A helical protein surface that mixes hydrophobic side chains with charged ones poses a double problem: a binder has to cover the greasy patches without stranding the nearby charges away from water or a partner. The target here, a polymerase beta nucleotidyltransferase domain-containing protein from a Latescibacteria bacterium, presents such a surface, and the binder is a 112-residue nanobody. Nothing here is measured in the laboratory; all structures and binding effects are computed predictions.

Target sequence: MFLVKKRGNPRMIHASKMKTVRTTEEELEEVARQFDGREDVVAIYVFGSFVTRRKRPEDIDVCVITRRRLDLEGELEVAARFPDDVDVIFFYRLPVKVRFNVFRQGRPLLVNDEDALLEVKARTIRQYQDSYRWIQRYRLRWFK

Starting nanobody: EVQLVESGGGLVQAGGSLRLSCVASGITLSNNVLAWYRQPPGNERDWVATIDRSRTAYADSVKGRFTVSRDNAKNTLYLQMNSLEPEDTATYYCWDLQSEIWGQGTLVTVSS

Modelled complex:
């Protein structure tokens, strides 16, 4: 299941005060540094057009890779640190193909645990390869 | 043309060692996430090891026996396999994350 989260509510009340300046990469890196050394965060990635092709071109997607699933309150706390024009996505909620593309096309903003990150990368690649084999076996069974 | 070419496979007795090479052409392997996979006869392709810059990860079945490394100057990925067991018999493939290209494989046969 794919989850994209934004702070939308305060904007609805004050439309004339809409943010007109996009979040810069430097601002995004500064936000990511707030998570430096945090045990439950393995890494934070930015990734772009392959995910945002269904959105405005200036939208930024940030993917947070955590050591374990967060509850809703934990997810909201993490997402709340990012500007409203930034879509915050949790890695464990992404489909396998999107997870794979985070690593293939994305760029790290923060890495707290390089060894854990490598294990996530290796597992994601395996899951991606396995998903194609499963789909092919299923299709052959039905269309043979 | 982009290619990955594995070599170094062969027949070896249990307890022996082999070093596999994967030479890339048409792409540069430096800083890429690279992996070794293997396909035992009649089975699915299994993950063996991944290298990302200087960090490595291994499947539990090969930890302590296999070592992955790369030589960026030669554009080559290596797999050093020690203490080989008959269960290591497989065709070994290298794979590059960025290009999603597989090599054609090199066969390793471990006899008891």
């Amino acid at each position: 299941m794919f989850l994209v989260k934004k702070r939308g509510n305060p904007r609805m009340i004050h439309a004339s005060k809409m943010k007109t300046v996009r979040t810069t990469e430097e601002e995004l890196e500064e936000v990511a540094r707030q998570f430096d050394g945090r045990e439950d965060v393995v890494a934070i990635y930015v990734f772009g057009s392959f995910v945002t092709r269904r959105k405005r071109p200036e939208d930024i997607d940030v993917c947070v890779i955590t050591r374990r699933r967060l509850d809703l309150e934990g997810e909201l706390e993490v997402a709340a640190r990012f500007p409203d024009d930034v879509d915050v996505i949790f890695f464990y909620r992404l489909p396998v193909k999107v997870r794979f593309n985070v690593f293939r096309q994305g760029r790290p903003l923060l890495v707290n645990d390089e060894d854990a990150l490598l294990e996530v990368k290796a597992r994601t690649i395996r899951q991606y390869q396995d998903s194609y084999r499963w789909i092919q076996r299923y299709r052959l069974r039905w269309f043979k | 043309e982009v290619q990955l070419v594995e070599s170094g496979g062969g027949l070896v007795q249990a307890g022996g060692s082999l070093r596999l090479s994967c030479v890339a052409s048409g792409i540069t392997l430096s800083n890429n996430v690279l992996a070794w996979y293997r396909q035992p006869p009649g089975n699915e392709r299994d993950w063996v090891a991944t290298i990302d810059r200087s960090r490595t990860a291994y499947a539990d079945s090969v930890k302590g026996r296999f070592t992955v490394s790369r030589d960026n100057a030669k554009n080559t990925l290596y797999l050093q396999m020690n203490s080989l067991e008959p269960e290591d018999t497989a065709t070994y493939y290298c794979w590059d994350l960025q290009s999603e290209i597989w090599g054609q494989g090199t066969l390793v046969t471990v006899s008891s």

Residues are numbered sequentially along each chain, not by an antibody scheme. In the starting model, the nanobody's CDR3 lies against target Phe100, Phe103, Arg104 and Ile125, while CDR2 meets target Glu114, Asp115, Leu118 and Lys121. Framework residues also take part. Each design is made from, and compared with, the best sequence so far, called the parent sequence.

Q: Binder Thr50, in CDR2, rests against target Leu118. What does T50N do?

A: The change is predicted to weaken binding and is dropped. The model cannot place this design reliably, so its new contacts are unknown. Threonine has a methyl group to offer a leucine, and the polar amide of asparagine is probably a poorer partner.

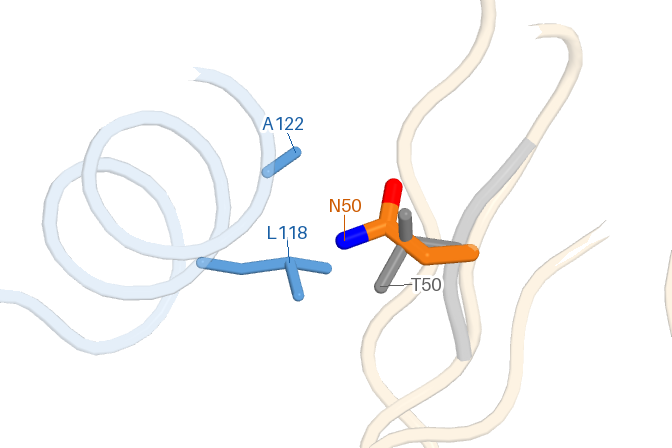
T50N, laid onto the parent's pose near target Leu118 and Ala122, with the old side chain in gray, the new one in orange and target residues in blue. Only one of the repeated predictions is pictured each time, with dashes for its possible hydrogen bonds; only those that persist from model to model count as bonds in the text.

Q: Binder Ser54, also in CDR2, has no consistent contact with the target. How does S54G fare?

A: It is predicted to be neutral, and the parent sequence stays as it is. Glycine makes no lasting contact either. Removing the side chain gives the backbone more freedom, which seems to matter little at this point in the loop.

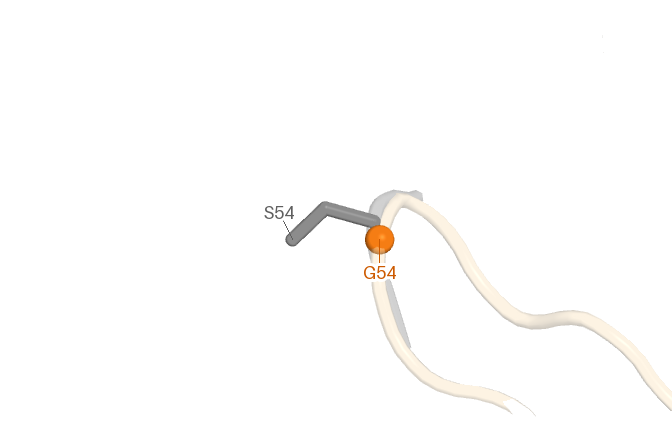
S54G, with no target residue near enough to be drawn.

Q: Binder Glu100, in CDR3, lies against target Phe100 and Arg104, forming a salt bridge with that arginine and a hydrogen bond with target Tyr128. What follows from E100D?

A: The modelled interface deteriorates, so glutamate stays. No dependable pose emerges for the design. Aspartate keeps the charge but is a methylene shorter, which suggests that the carboxylate needs the longer reach to meet its partners.

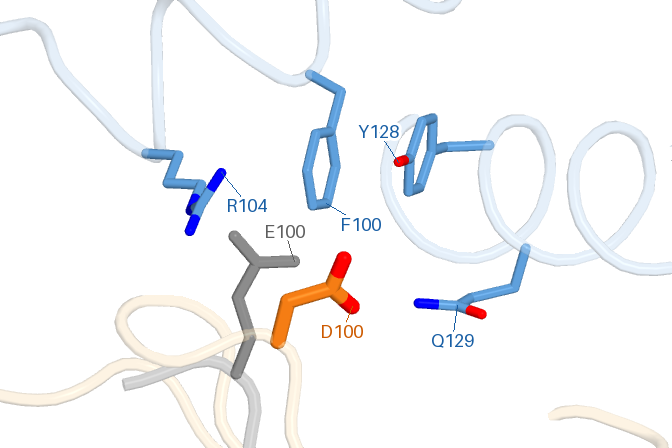
E100D, shown with target Phe100, Arg104, Tyr128 and Gln129.

Q: Neither Leu29 nor Leu34, in the binder's CDR1, is in regular contact with the target. What is the effect of L29I/L34M?

A: This design is predicted to bind better and becomes the parent sequence. Ile29 and Met34 also lack steady contact with the target, so the contacts do not explain the gain. An adjustment of the nanobody's internal packing is possible, but because the changes come together, neither can be credited alone.

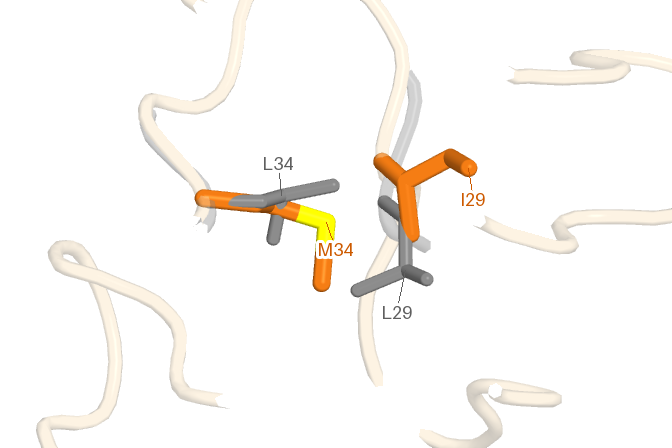
L29I/L34M, with no target residue close enough to appear.

Q: Binder Leu97, in CDR3, sits among target Phe100, Phe103, Arg104 and Ile125, with a backbone hydrogen bond to Arg104. What happens with L97Y?

A: It is predicted to diminish binding sharply, and leucine is retained. The model no longer settles on a trustworthy arrangement of the complex. An aromatic ring might seem a natural partner for phenylalanines, but tyrosine is longer and more rigid than leucine and ends in a hydroxyl. It probably fits this largely nonpolar space poorly.

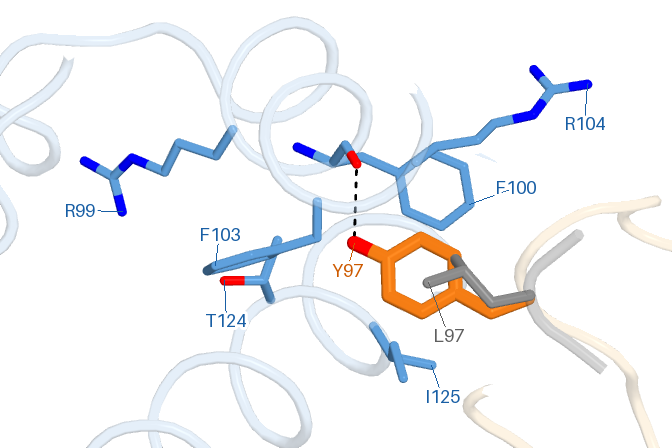
L97Y amid target Arg99, Phe100, Phe103, Arg104, Thr124 and Ile125.

Q: Binder Asp52, in CDR2, forms a salt bridge with target Lys121, and binder Gln98, in CDR3, makes a backbone hydrogen bond to target Arg104. How does D52L/Q98V compare with the parent sequence?

A: The pair is predicted to be strongly deleterious, and neither change is kept. The pose is too uncertain to yield contacts. Leucine cannot form a salt bridge, and the beta-branched valine might shift the CDR3 backbone. Either change, or both, could be responsible.

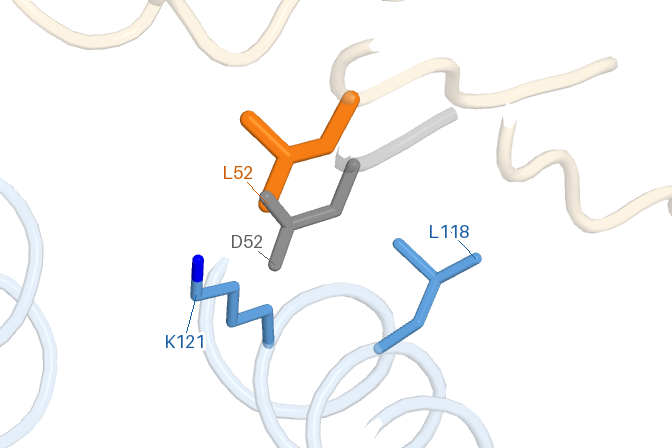
The D52L change beside target Leu118 and Lys121.

Q: Binder Trp95, in CDR3, presses against target Phe100 and Ile125. What does W95H bring?

A: The design is predicted to bind far worse and is set aside. It has no reliable placement on the target. Histidine is aromatic, but it is smaller and more polar than tryptophan, and it likely cannot cover this hydrophobic patch as the broad indole ring does.

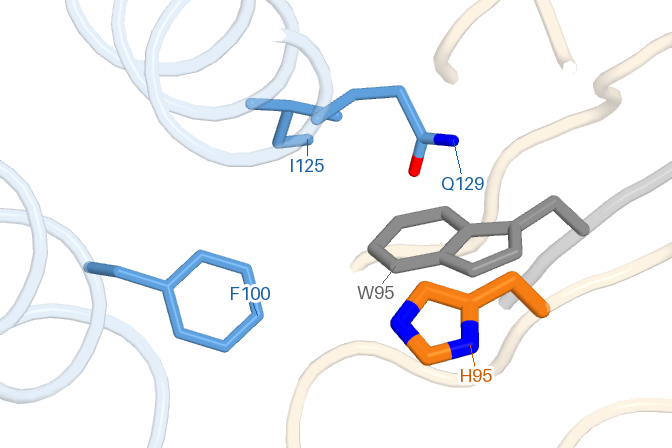
W95H, with target Phe100, Ile125 and Gln129.

Q: Binder Leu97 still contacts target Phe100, Phe103, Arg104 and Ile125 from CDR3. What is expected of L97N?

A: The modelled interface deteriorates severely, leaving the parent sequence unchanged. The new contacts cannot be read with confidence. Asparagine is close to leucine in size and branching, so the likely problem is a polar amide among nonpolar groups. Taken with the tyrosine result, this suggests that both shape and hydrophobicity matter here.

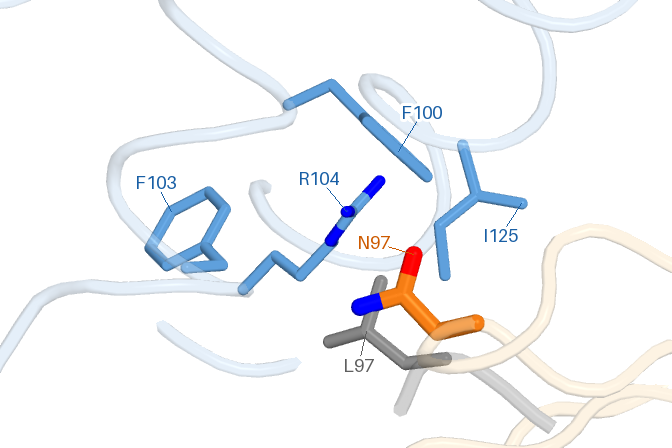
L97N among target Phe100, Phe103, Arg104 and Ile125.

Q: Binder Val33, in CDR1, only grazes target Lys121 and Ile125. How does V33L turn out?

A: The change is predicted to strengthen binding and is carried forward. Leu33 now sits firmly against both Lys121 and Ile125. Its extra carbon probably closes a gap, bringing a nonpolar surface up to the isoleucine and the hydrocarbon stem of the lysine.

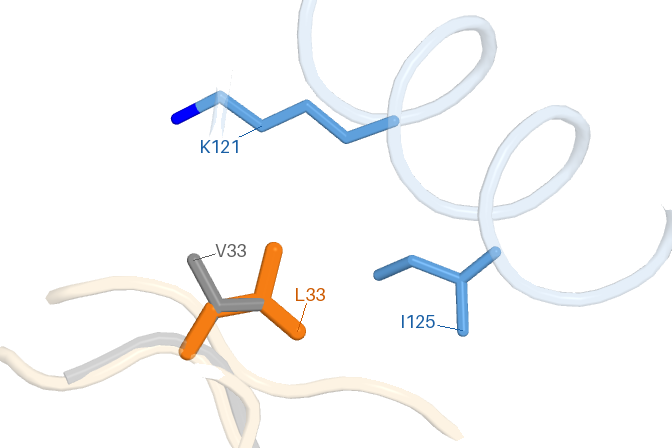
V33L next to target Lys121 and Ile125.

Q: Binder Ala57, in CDR2, touches target Leu118. What comes of A57L?

A: It is predicted to boost binding, and Leu57 joins the parent sequence. The leucine keeps the contact with target Leu118 and extends to target Glu119, although binder Trp47 loses its contact with target Ala122. Wider coverage of the helix at position 57 appears to outweigh that loss.

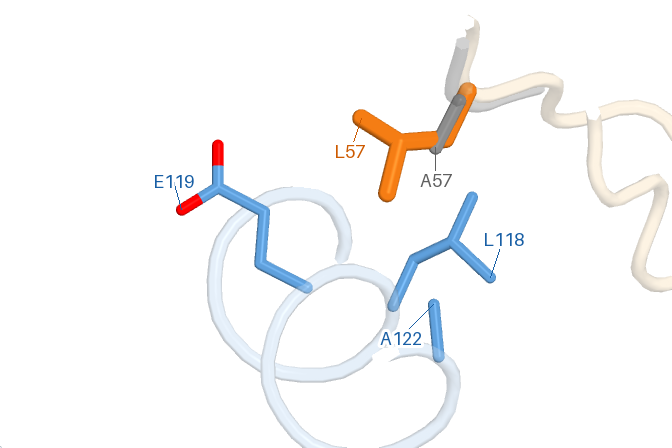
A57L, shown with target Leu118, Glu119 and Ala122.

Q: Binder Thr56, in CDR2, makes only glancing contact with target Leu118. What does T56W do?

A: This design is predicted to bind worse, so threonine remains. Despite its size, tryptophan still only brushes Leu118, and the backbone hydrogen bond from binder Leu97 to target Arg104 disappears. The added bulk may nudge the nanobody's position without supplying useful packing in return.

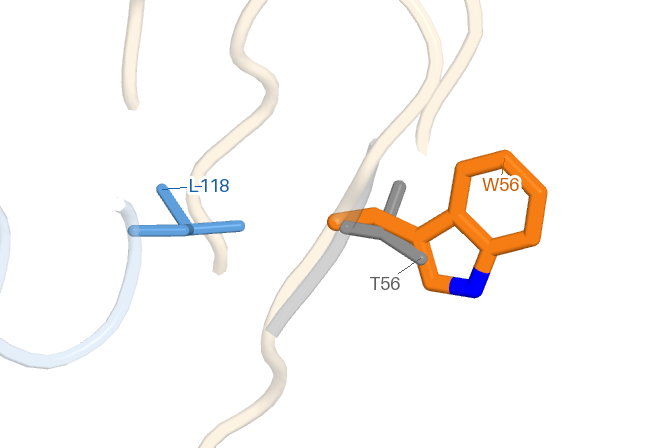
T56W near target Leu118.

Q: In CDR3, binder Trp95 covers target Phe100 and Ile125. How does W95V fare?

A: It is predicted to weaken binding greatly and is discarded. The model finds no convincing pose. Valine is hydrophobic but short, so nonpolar character alone seems insufficient. The histidine and valine results together point to a need for a large nonpolar surface at this position.

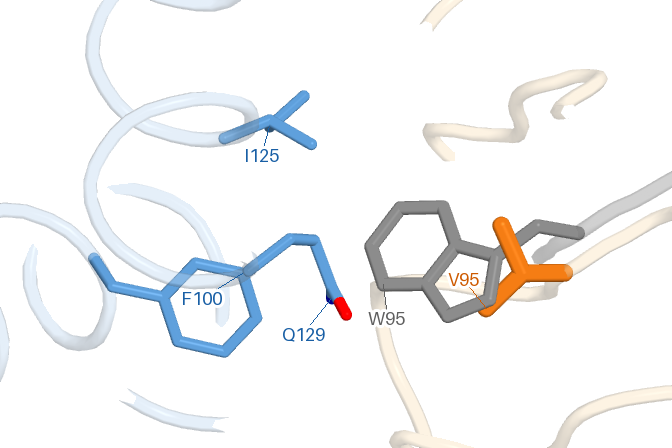
W95V beside target Phe100, Ile125 and Gln129.

Q: Binder Asp52, in CDR2, pairs its charge with target Lys121. What is the effect of D52E?

A: Predicted binding is essentially unchanged, and the parent sequence keeps aspartate. Glu52 preserves the salt bridge and also lies against Lys121, with no evident net benefit. The flexible lysine can probably accommodate either acid, in contrast to binder position 100, where length appears to matter.

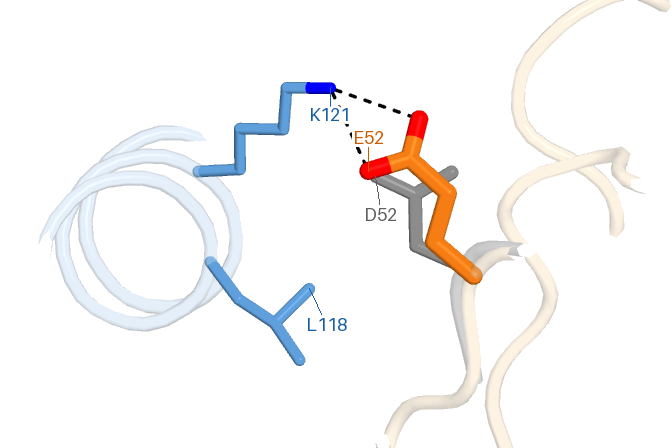
D52E, with target Leu118 and Lys121.

Q: Binder Leu57, in CDR2, lies across target Leu118 and Glu119. What happens with L57F?

A: The change is predicted to be highly deleterious and is not adopted. Phe57 keeps both contacts and adds target Ala122, so the contacts alone do not explain the loss. The rigid ring may sit awkwardly against the helix where leucine can adapt. Touching more residues does not guarantee a better fit.

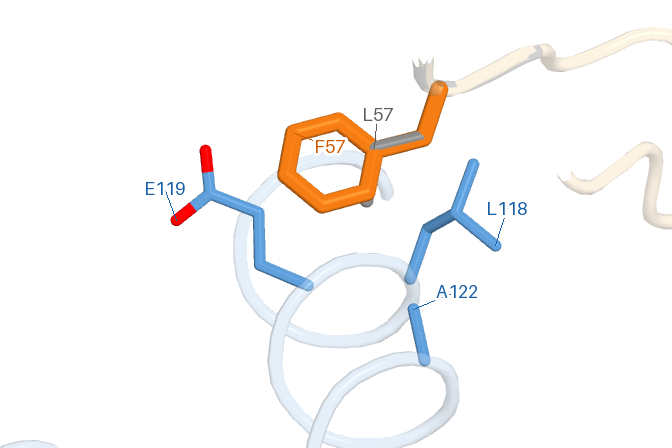
L57F next to target Leu118, Glu119 and Ala122.

Q: With binder Leu57 in CDR2 still against target Leu118 and Glu119, what does L57Q do?

A: It is predicted to diminish binding, and leucine stays. Gln57 contacts target Leu118 but no longer Glu119, and the wider interface shifts. Binder Arg45 gains a backbone hydrogen bond to target Arg133, binder Asp52 meets target Leu118, and binder Arg53 forms a salt bridge with target Glu114. Meanwhile, binder Trp47 leaves target Arg126, and binder Leu97 and Gln98 lose their backbone hydrogen bonds to target Arg104. A polar side chain probably seats less well here, and the gains elsewhere do not seem to compensate.

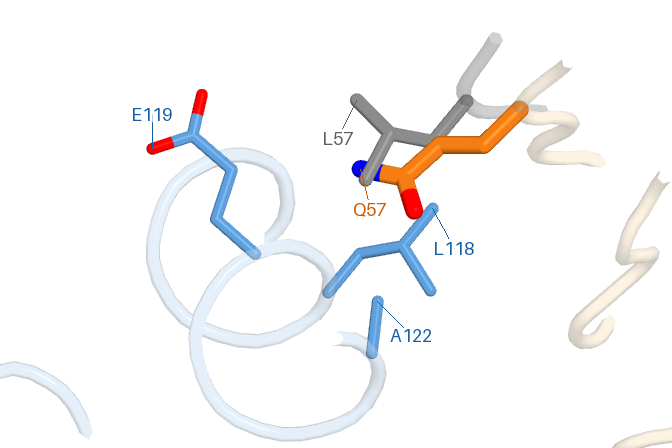
L57Q, shown with target Leu118, Glu119 and Ala122.

The best design overall carries L29I/V33L/L34M/A57L. It is predicted to bind far better than the starting nanobody, and its interface is modelled with confidence.

Final sequence: EVQLVESGGGLVQAGGSLRLSCVASGITISNNLMAWYRQPPGNERDWVATIDRSRTLYADSVKGRFTVSRDNAKNTLYLQMNSLEPEDTATYYCWDLQSEIWGQGTLVTVSS

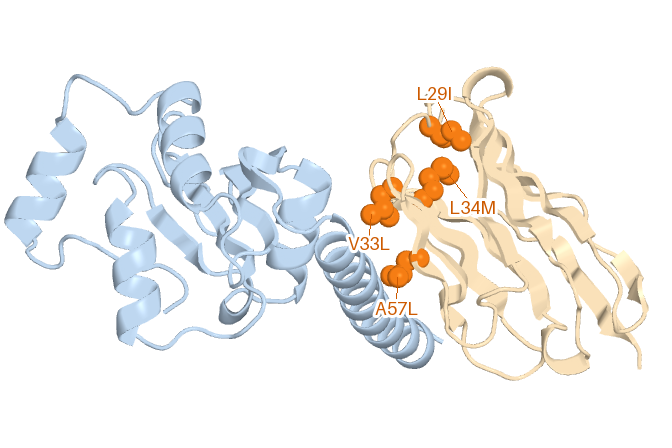
The whole final complex, with the target in pale blue, the binder in pale orange and the side chains that differ from the start as orange spheres.

Against this target, the predictions favor a hydrophobic centre of well-matched shape. Binder Trp95 supplies a broad ring for target Phe100 and Ile125, and binder Leu97 fits among those residues, Phe103 and Arg104. Leucine is also favored at binder position 33, against target Lys121 and Ile125, and at position 57, against target Leu118 and Glu119. Binder Ile29 and Met34 are favored as a pair, for reasons the contacts leave open.

Around that centre, the models pair the target's charges with opposite ones. Binder position 100 prefers glutamate to aspartate for target Arg104, while either acid serves at position 52 for target Lys121. Other modelled contacts are untested by any change: binder Glu44 with target Arg133 and Arg137, binder Arg55 with target Glu114 and Asp115, binder Trp47 with target Arg126, and binder Tyr37 and Trp102 with target Gln129.

On the binder, the predictions argue against polar amides at positions 50, 57 and 97, smaller side chains at 95, and aromatic bulk at 56, 57 and 97. They favor modest aliphatic growth where a small side chain already faces the target helix, with the hydrophobic centre and its flanking acids preserved.